The target is a ParE-like toxin of a type II ParDE toxin-antitoxin system from Hyphomicrobiales.

Target sequence: MEIVYLPSAVADLQWMRLYYSRVFPQGARRARQHLLATERLLADNPYAGEATGIADVREFPIRRTPFSIIYRVRSRRLEILRVWDQRGDPHKLGF

Starting antibody Fv, numbered sequentially along each chain: VH: EVQLVESGGGLVQPGGSLRLSCAASGFFFDYYDMSWVRQAPGKGPEWVANIKADGDETHYVDSVKGRFTISRDNAKNSLYLQMNSLRAEDTAVYYCARLTQLFYIFLYWGQGTLVTVSS VL: DIQMTQSPSSLSASVGDRVTVTCRASEFISKYLNWYQQKPGKAPKVLIYAASRLYSGVPSRFSGSGSGTDFTLTISSLQPEDFATYYCQQARKLPYTFGQGTKLEIK

The predicted pose of the binder on its target:
Amino acid sequence: MEIVYLPSAVADLQWMRLYYSRVFPQGARRARQHLLATERLLADNPYAGEATGIADVREFPIRRTPFSIIYRVRSRRLEILRVWDQRGDPHKLGF
Amino acid sequence: EVQLVESGGGLVQPGGSLRLSCAASGFFFDYYDMSWVRQAPGKGPEWVANIKADGDETHYVDSVKGRFTISRDNAKNSLYLQMNSLRAEDTAVYYCARLTQLFYIFLYWGQGTLVTVSS
Amino acid sequence: DIQMTQSPSSLSASVGDRVTVTCRASEFISKYLNWYQQKPGKAPKVLIYAASRLYSGVPSRFSGSGSGTDFTLTISSLQPEDFATYYCQQARKLPYTFGQGTKLEIK
Repeated sequence: MEIVYLPSAVADLQWMRLYYSRVFPQGARRARQHLLATERLLADNPYAGEATGIADVREFPIRRTPFSIIYRVRSRRLEILRVWDQRGDPHKLGF
Repeated sequence: EVQLVESGGGLVQPGGSLRLSCAASGFFFDYYDMSWVRQAPGKGPEWVANIKADGDETHYVDSVKGRFTISRDNAKNSLYLQMNSLRAEDTAVYYCARLTQLFYIFLYWGQGTLVTVSS
Repeated sequence: DIQMTQSPSSLSASVGDRVTVTCRASEFISKYLNWYQQKPGKAPKVLIYAASRLYSGVPSRFSGSGSGTDFTLTISSLQPEDFATYYCQQARKLPYTFGQGTKLEIK
């Protein structure tokens, strides 16, 4: 299944990259590896993510990071809506 | 489909010990934090303990600290609760549960296993 | 620890009635509150999360409201299958705590 990052998730990736570059640079390589592994896992297992209660929206954690992939499944693609810091206020998800 | 199956409940005397197990299937177990939740007869559920996905951090309700130990074996997709120095007030149905990471919902529960602490 | 207090402890109502259950937190929890339904011999099932959001697949007769410390679950038109015990749960901080429950009986 094709992985597509929507504009909101692209902004979250920029935040995640900044977080690791300034706060925890020693973890940046492993965090990128875990993100890529998570993308491959979800591409092969699109329904592996946890139902959020929001219709069609699922959450899957990125291992050894405080971040999760928030996504939905479409017929030909998996749309990544957010790369979300789990410690953030979920009322700010925008949906 | 997510399945959680508890085992190891039974009748035990005060001061005794018991070990609960939970077999997990239908999800990537090593990606998720896991909890034990108990429910005494006629009462609301009570969160007991939590363990992080990689097993490196645990949390307990104060009434069980020093007596209960939560653990996991990610290779076996299994969650455990070692209960020592059991008291009558520990009598409850014990559930293996998975807490959602976004809104902290106890979304997935096993069928429960009964622990009775009685002389 | 955040104590959750539900009211009433039990109530009886007829099919078609509007039913209201309240939950009060001992400290500010914003909208971090979930509501569950539990039938005898079963684990609880989520109805409402984040105080007012209907969980996917839950009938629209269920609704939630409130923020801060005072919260309400409403069933707009009671059905026979709504006989159960209802629990609120705070999701603000560990330990996540539940109310003592409200038992709903159908006349």

All structures and binding effects described here, however plausible, are computed rather than measured.

What happens when heavy-chain Q101R is combined with light-chain Y55R?

Result: The pair brings a large predicted gain and is carried forward. In CDR-H3, Gln101 contacts target Gln86. Arginine keeps that hydrogen bond, packs against target Pro61, and bonds to Ser68 and the backbone of Thr65 and Phe67. In CDR-L2, Arg55 trades tyrosine's contact with target Gly53 for a backbone hydrogen bond to Ala51. Long hydrogen-bond donors plausibly suit these backbone carbonyls, though the credit cannot be divided.

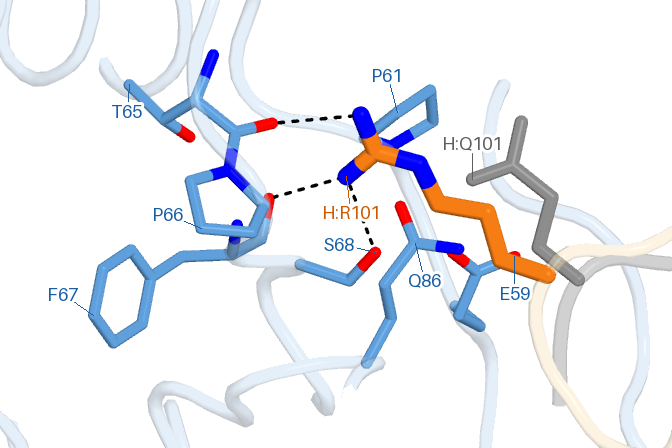
Heavy-chain Q101R near target Pro61, Thr65, Phe67, Ser68 and Gln86, with the old side chain gray, the new one orange and target residues blue. These views use one predicted model apiece and draw its polar contacts as dashes; a bond that most other predictions lack is treated as absent in the text.

How does heavy-chain D30E affect CDR-H1?

Result: It is predicted to be neutral and is not kept. Asp30 forms a salt bridge with target Arg63, which the longer glutamate only grazes. Heavy-chain Asp54 picks up a salt bridge to that arginine, possibly compensating.

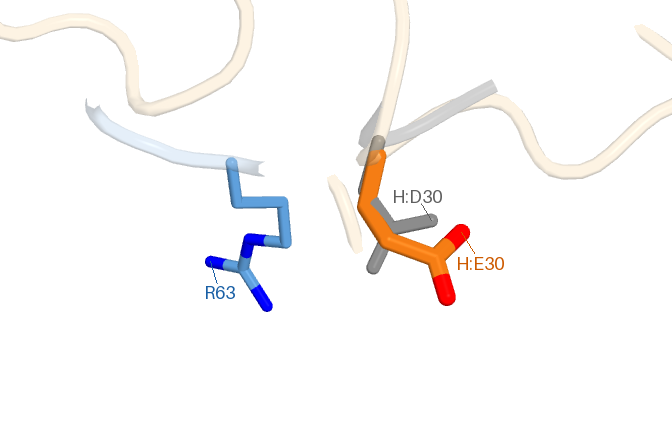
Heavy-chain D30E beside target Arg63.

What do heavy-chain L102G and light-chain R55V do together?

Result: They are predicted to weaken binding greatly and are discarded. Leu102 in CDR-H3 rests against target Glu59 and Leu93, and glycine has no side chain to fill that space. Light-chain Val55 cannot replace arginine's hydrogen bond to target Ala51 and makes no lasting contact. Either loss could contribute.

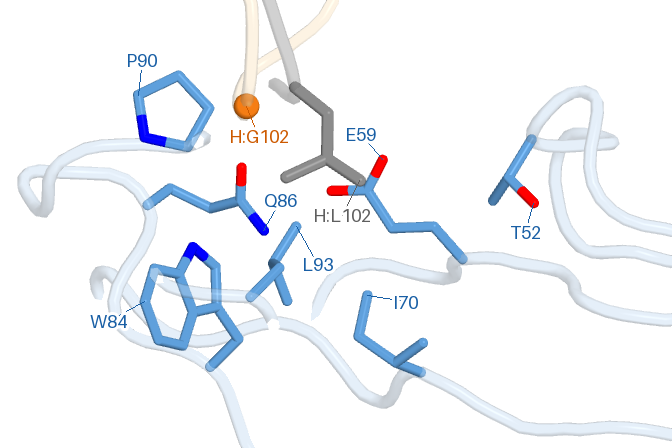
Heavy-chain L102G among target Glu59, Trp84, Gln86, Pro90 and Leu93.

How does the design respond to heavy-chain F28Y with heavy-chain T100V?

Result: A large predicted loss rules the pair out. Phe28 in CDR-H1 lies against target Leu41, Asn45, Ala48 and Phe60, and tyrosine retains all but Asn45. In CDR-H3, Thr100 packs against target Glu50, which valine scarcely reaches. An added hydroxyl may suit the largely nonpolar patch poorly, or valine may be a poor neighbor for the acid, but these modest contact changes do not fully explain the drop.

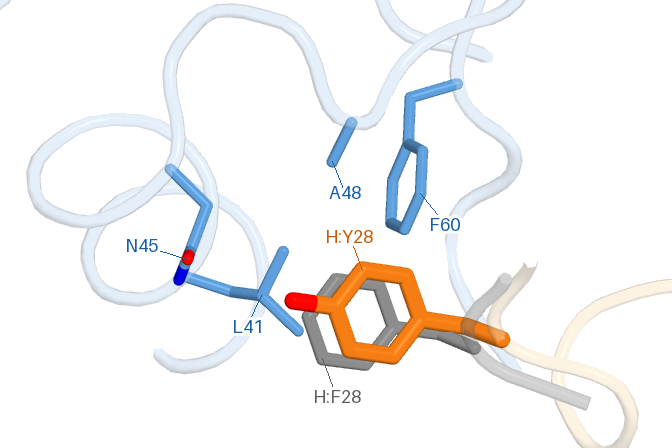
Heavy-chain F28Y with target Leu41, Asn45, Ala48 and Phe60.

What is the effect of heavy-chain Y32R alongside heavy-chain Y108M?

Result: The variant underperforms the best design so far in silico and is dropped. Tyr32 in CDR-H1 covers target Phe60 and Pro61. Arginine forms salt bridges with target Glu50 and Glu59 but leaves Phe60. In CDR-H3, Met108 loses tyrosine's faint contact with target Glu50. The new charge pairs apparently do not repay what is lost with the aromatic rings.

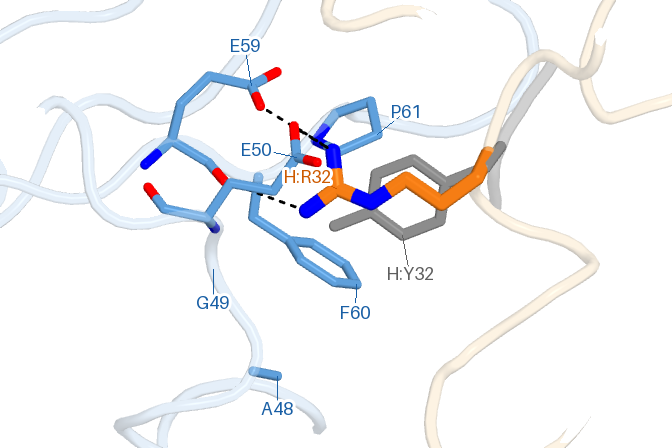
Heavy-chain Y32R near target Glu50, Glu59, Phe60 and Pro61.

What follows from light-chain K31Y and light-chain R55W?

Result: Predicted affinity is essentially unchanged, and neither is adopted. Tyr31 in CDR-L1 leans on target His91, as lysine does. Trp55 exchanges arginine's backbone hydrogen bond for packing along target Ala51, Thr52 and Gly53, so broad contact may stand in for a polar bond. Heavy-chain Arg101 also shifts, swapping its bonds to target Thr65 and Phe67 for a salt bridge with Glu59.

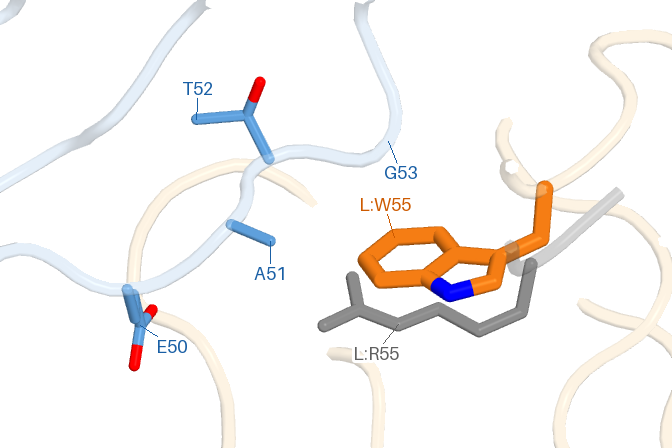
Light-chain R55W beside target Glu50, Ala51, Thr52 and Gly53.

How does heavy-chain F103G fare with light-chain L54V?

Result: This step is predicted to be beneficial and becomes the best design so far. Glycine gives up Phe103's packing against target Pro90 and His91, but neighboring heavy-chain Leu102 gains contact with target Thr52 and a backbone hydrogen bond to Glu59. Light-chain Val54 brushes target Thr52 and Gly53, where leucine has no stable contact. Removing bulk may let CDR-H3 settle differently, although neither substitution is tested alone.

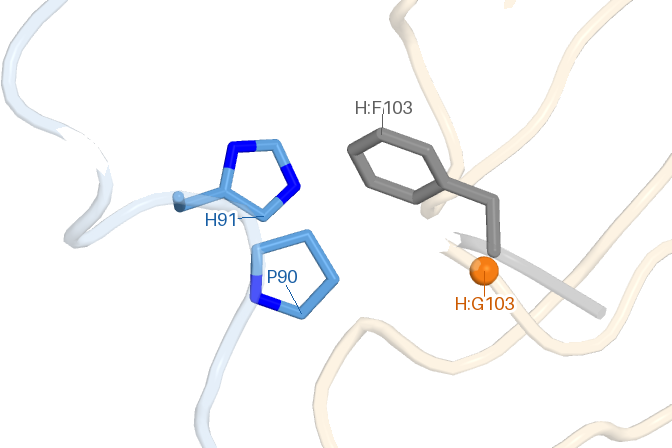
Heavy-chain F103G near target Pro90 and His91.

What if heavy-chain R98N and light-chain K31N are introduced?

Result: Predicted affinity is far lower, so both are set aside. Arg98 in CDR-H3 forms a salt bridge with target Glu50, which the shorter, uncharged asparagine reduces to a hydrogen bond. Light-chain Asn31 preserves contact with target His91 and adds a hydrogen bond to it. The lost charge pair is the likelier cause, though it is not isolated, and heavy-chain Leu102 also loses its backbone bond to target Glu59.

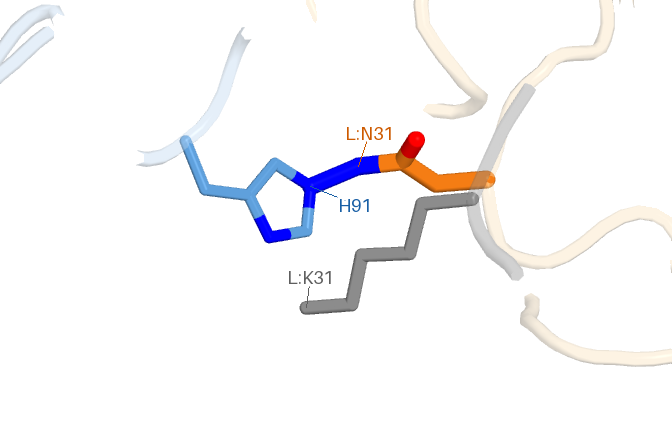
Light-chain K31N beside target His91.

What comes of pairing heavy-chain G103L with light-chain S52R?

Result: The pair is predicted to be strongly deleterious and is not retained. Leu103 reaches target Pro90 and Phe95, but heavy-chain Leu102 loses the Thr52 contact and Glu59 backbone bond that arrived with glycine. Light-chain Ser52 grazes target His91, while arginine finds no steady partner. As with phenylalanine, bulk at heavy-chain 103 may gain local packing at its neighbor's expense.

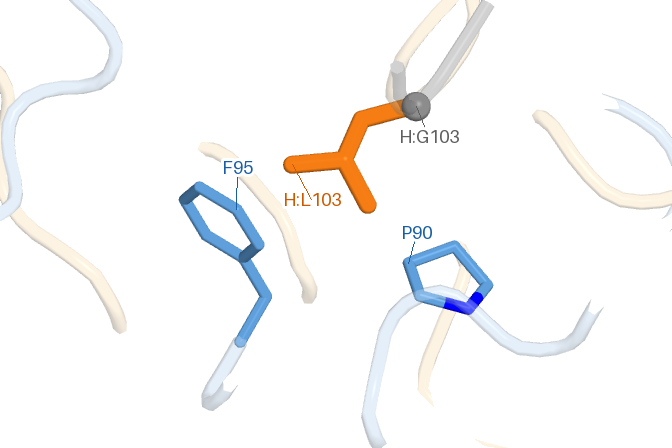
Heavy-chain G103L with target Pro90 and Phe95.

Where do heavy-chain D30Y and light-chain S56L leave the design?

Result: The step is neutral in silico, and the best design so far stands. Tyr30 keeps contact with target Arg63 without the salt bridge. Leu56 in CDR-L2, like serine, only skims the target loop around Ala51 and Gly53. Together with D30E, this suggests that the salt bridge from heavy-chain 30 is dispensable.

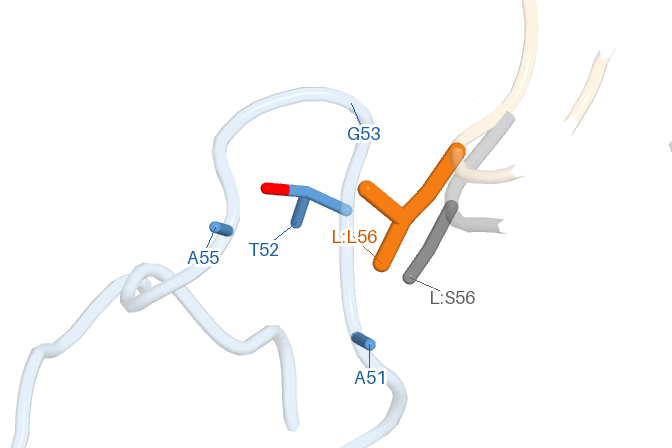
Light-chain S56L near target Ala51, Thr52, Gly53 and Ala55.

What does heavy-chain Y31W do on its own?

Result: It causes a large predicted loss and is rejected. Tyr31 in CDR-H1 nestles against target Leu41, Phe60, Pro61 and Arg63. With tryptophan, the binding arrangement cannot be modelled reliably, so its contacts are unknown. The larger ring may not fit the space that tyrosine occupies.

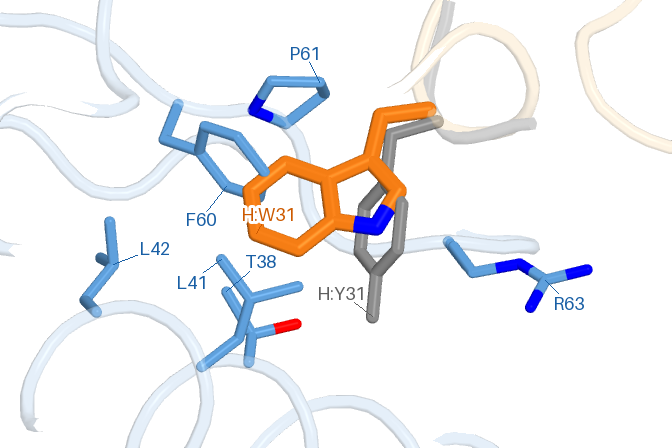
Heavy-chain Y31W, overlaid on the earlier design's pose, with target Leu41, Phe60, Pro61 and Arg63.

What is the effect of light-chain Y32R alone?

Result: It is predicted to strengthen binding and is carried forward. Tyr32 in CDR-L1 lies against target Pro90, whereas arginine donates a hydrogen bond to the backbone of target Arg87. Heavy-chain Tyr104 also gains packing against target Gln86. The gain belongs to this substitution, and suggests that a long, flexible donor suits this target loop better than a ring does.

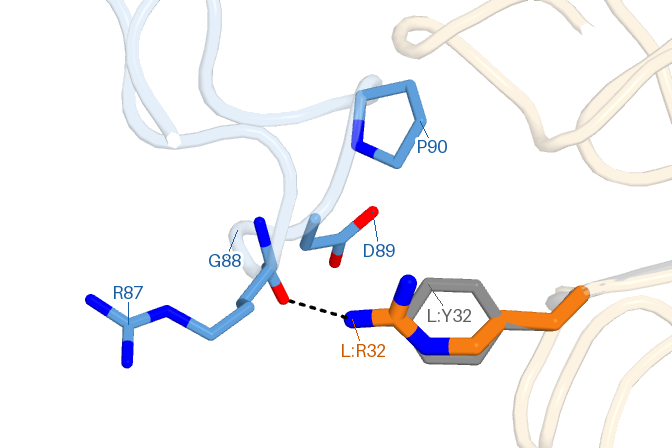
Light-chain Y32R beside target Arg87, Gly88, Asp89 and Pro90.

How does heavy-chain Y32F compare with the best design so far?

Result: The substitution is predicted to be neutral, and tyrosine stays. Phenylalanine covers target Phe60 and Pro61 just as tyrosine does. The ring therefore seems to do the work here, with little help from the hydroxyl.

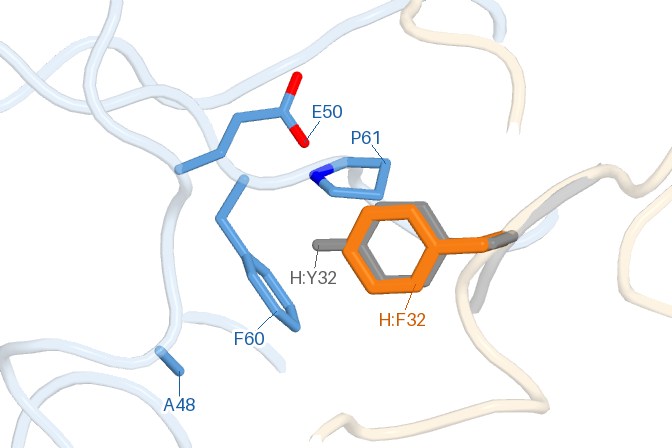
Heavy-chain Y32F near target Ala48, Glu50, Phe60 and Pro61.

What happens with heavy-chain L102N and light-chain V54I?

Result: The variant underperforms by a wide margin in silico and is discarded. Leu102 sits among target Thr52, Trp84, Pro90 and Leu93, with a backbone bond to Glu59. Asparagine is similar in size but polar, and makes only glancing contacts. Light-chain 54 stays marginal as isoleucine. Alongside L102G, this points to a need for hydrophobic bulk at heavy-chain 102, though both steps include another substitution.

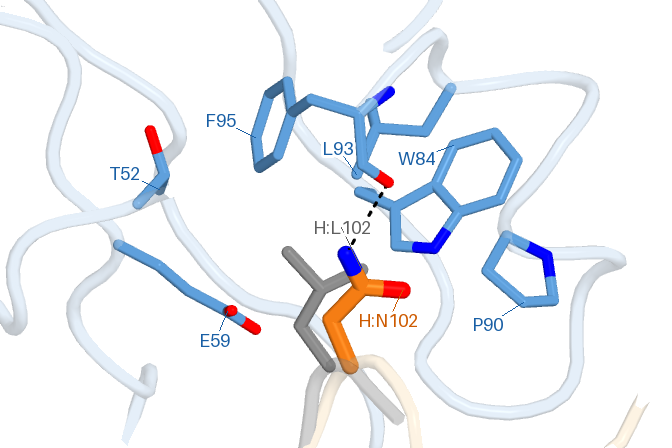
Heavy-chain L102N among target Glu59, Trp84, Pro90, Leu93 and Phe95.

How do heavy-chain R101T and heavy-chain Y108F perform together?

Result: Predicted affinity is lower, and neither is kept. Thr101 hydrogen-bonds to target Glu59 and Ser68 and still touches Gln86, but lacks arginine's bonds to the backbone of Ile62, Thr65 and Phe67. Phe108 stays against target Glu50 without tyrosine's hydrogen bond. Both arginine's reach and the hydroxyl may matter.

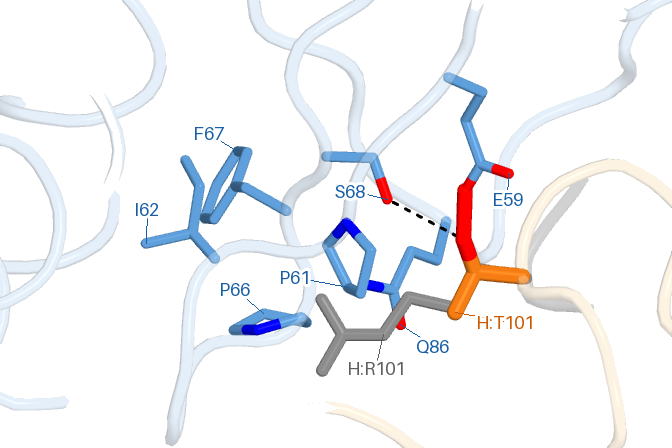
Heavy-chain R101T near target Glu59, Ile62, Phe67, Ser68 and Gln86.

What changes with heavy-chain F28I and heavy-chain Y32I?

Result: The combination is predicted to be deleterious and is left behind. Ile28 retains target Leu41, Asn45 and Phe60 but loses Ala48, while Ile32 holds target Pro61 and loses Phe60. Hydrophobicity alone seems insufficient, perhaps because branched side chains cover this surface less fully than flat rings.

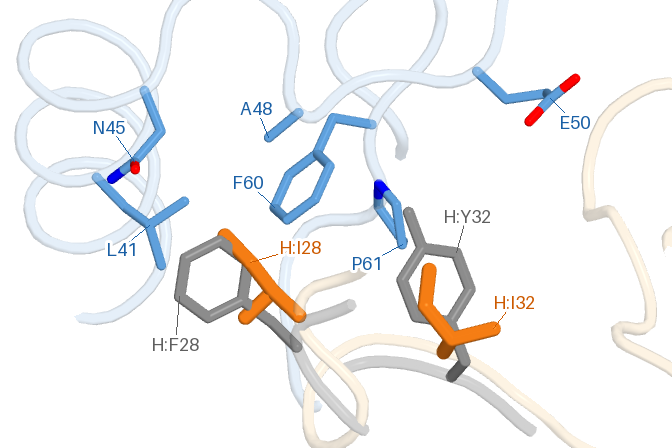
Heavy-chain F28I and Y32I with target Leu41, Asn45, Ala48, Phe60 and Pro61.

What does light-chain R32Y do in company with light-chain S56N?

Result: The pair is predicted to weaken binding and is not adopted. Restoring tyrosine removes the backbone hydrogen bond to target Arg87, leaving only faint contact from Arg87 to Pro90. Asn56 sits more closely against target Gly53 than serine does, evidently without making up the difference. This agrees with the gain from light-chain Y32R alone.

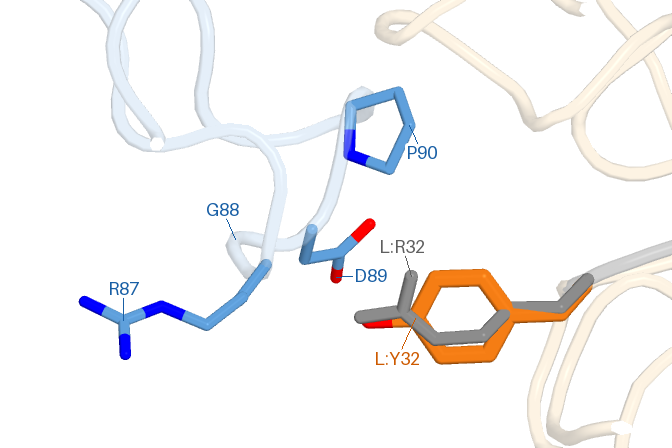
Light-chain R32Y beside target Arg87, Gly88, Asp89 and Pro90.

The best design overall carries heavy-chain Q101R and F103G with light-chain Y32R, L54V and Y55R. It far outperforms the starting design in silico, and its interface is modelled with confidence.

Final sequence: VH: EVQLVESGGGLVQPGGSLRLSCAASGFFFDYYDMSWVRQAPGKGPEWVANIKADGDETHYVDSVKGRFTISRDNAKNSLYLQMNSLRAEDTAVYYCARLTRLGYIFLYWGQGTLVTVSS VL: DIQMTQSPSSLSASVGDRVTVTCRASEFISKRLNWYQQKPGKAPKVLIYAASRVRSGVPSRFSGSGSGTDFTLTISSLQPEDFATYYCQQARKLPYTFGQGTKLEIK

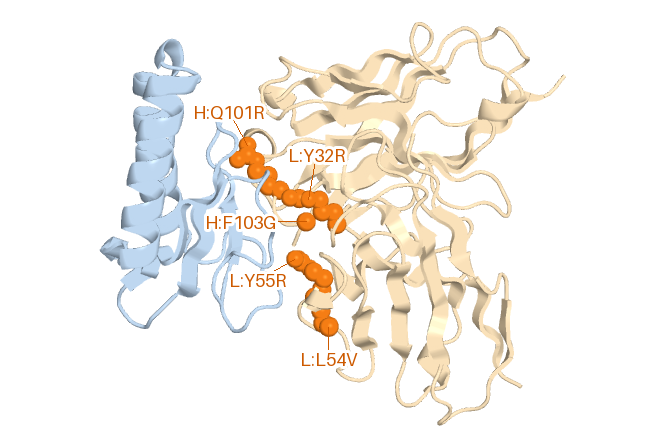
The whole final complex, with the target pale blue, the binder pale orange and side chains that differ from the start as orange spheres.

For this target, the predictions favor aromatic cover over Leu41, Phe60 and Pro61, supplied by heavy-chain Phe28, Tyr31 and either tyrosine or phenylalanine at 32. They also favor hydrophobic heavy-chain Leu102 against target Trp84, Pro90 and Leu93, with glycine beside it at 103.

Around that packing, they favor long donors directed at the target's backbone: heavy-chain Arg101 toward Ile62, Thr65 and Phe67, light-chain Arg32 toward Arg87, and light-chain Arg55 toward Ala51, where tryptophan also appears tolerated. Target Glu50 seems best served by a positive charge at heavy-chain 98 and a tyrosine at heavy-chain 108. Heavy-chain 30 looks permissive.

The clearest thing to avoid is tryptophan at heavy-chain 31. With less certainty, because the evidence comes from paired substitutions, the predictions also disfavor glycine or a polar residue at heavy-chain 102, bulk at 103, short replacements for Arg98 or Arg101, and giving up the CDR-H1 rings, even in exchange for new salt bridges.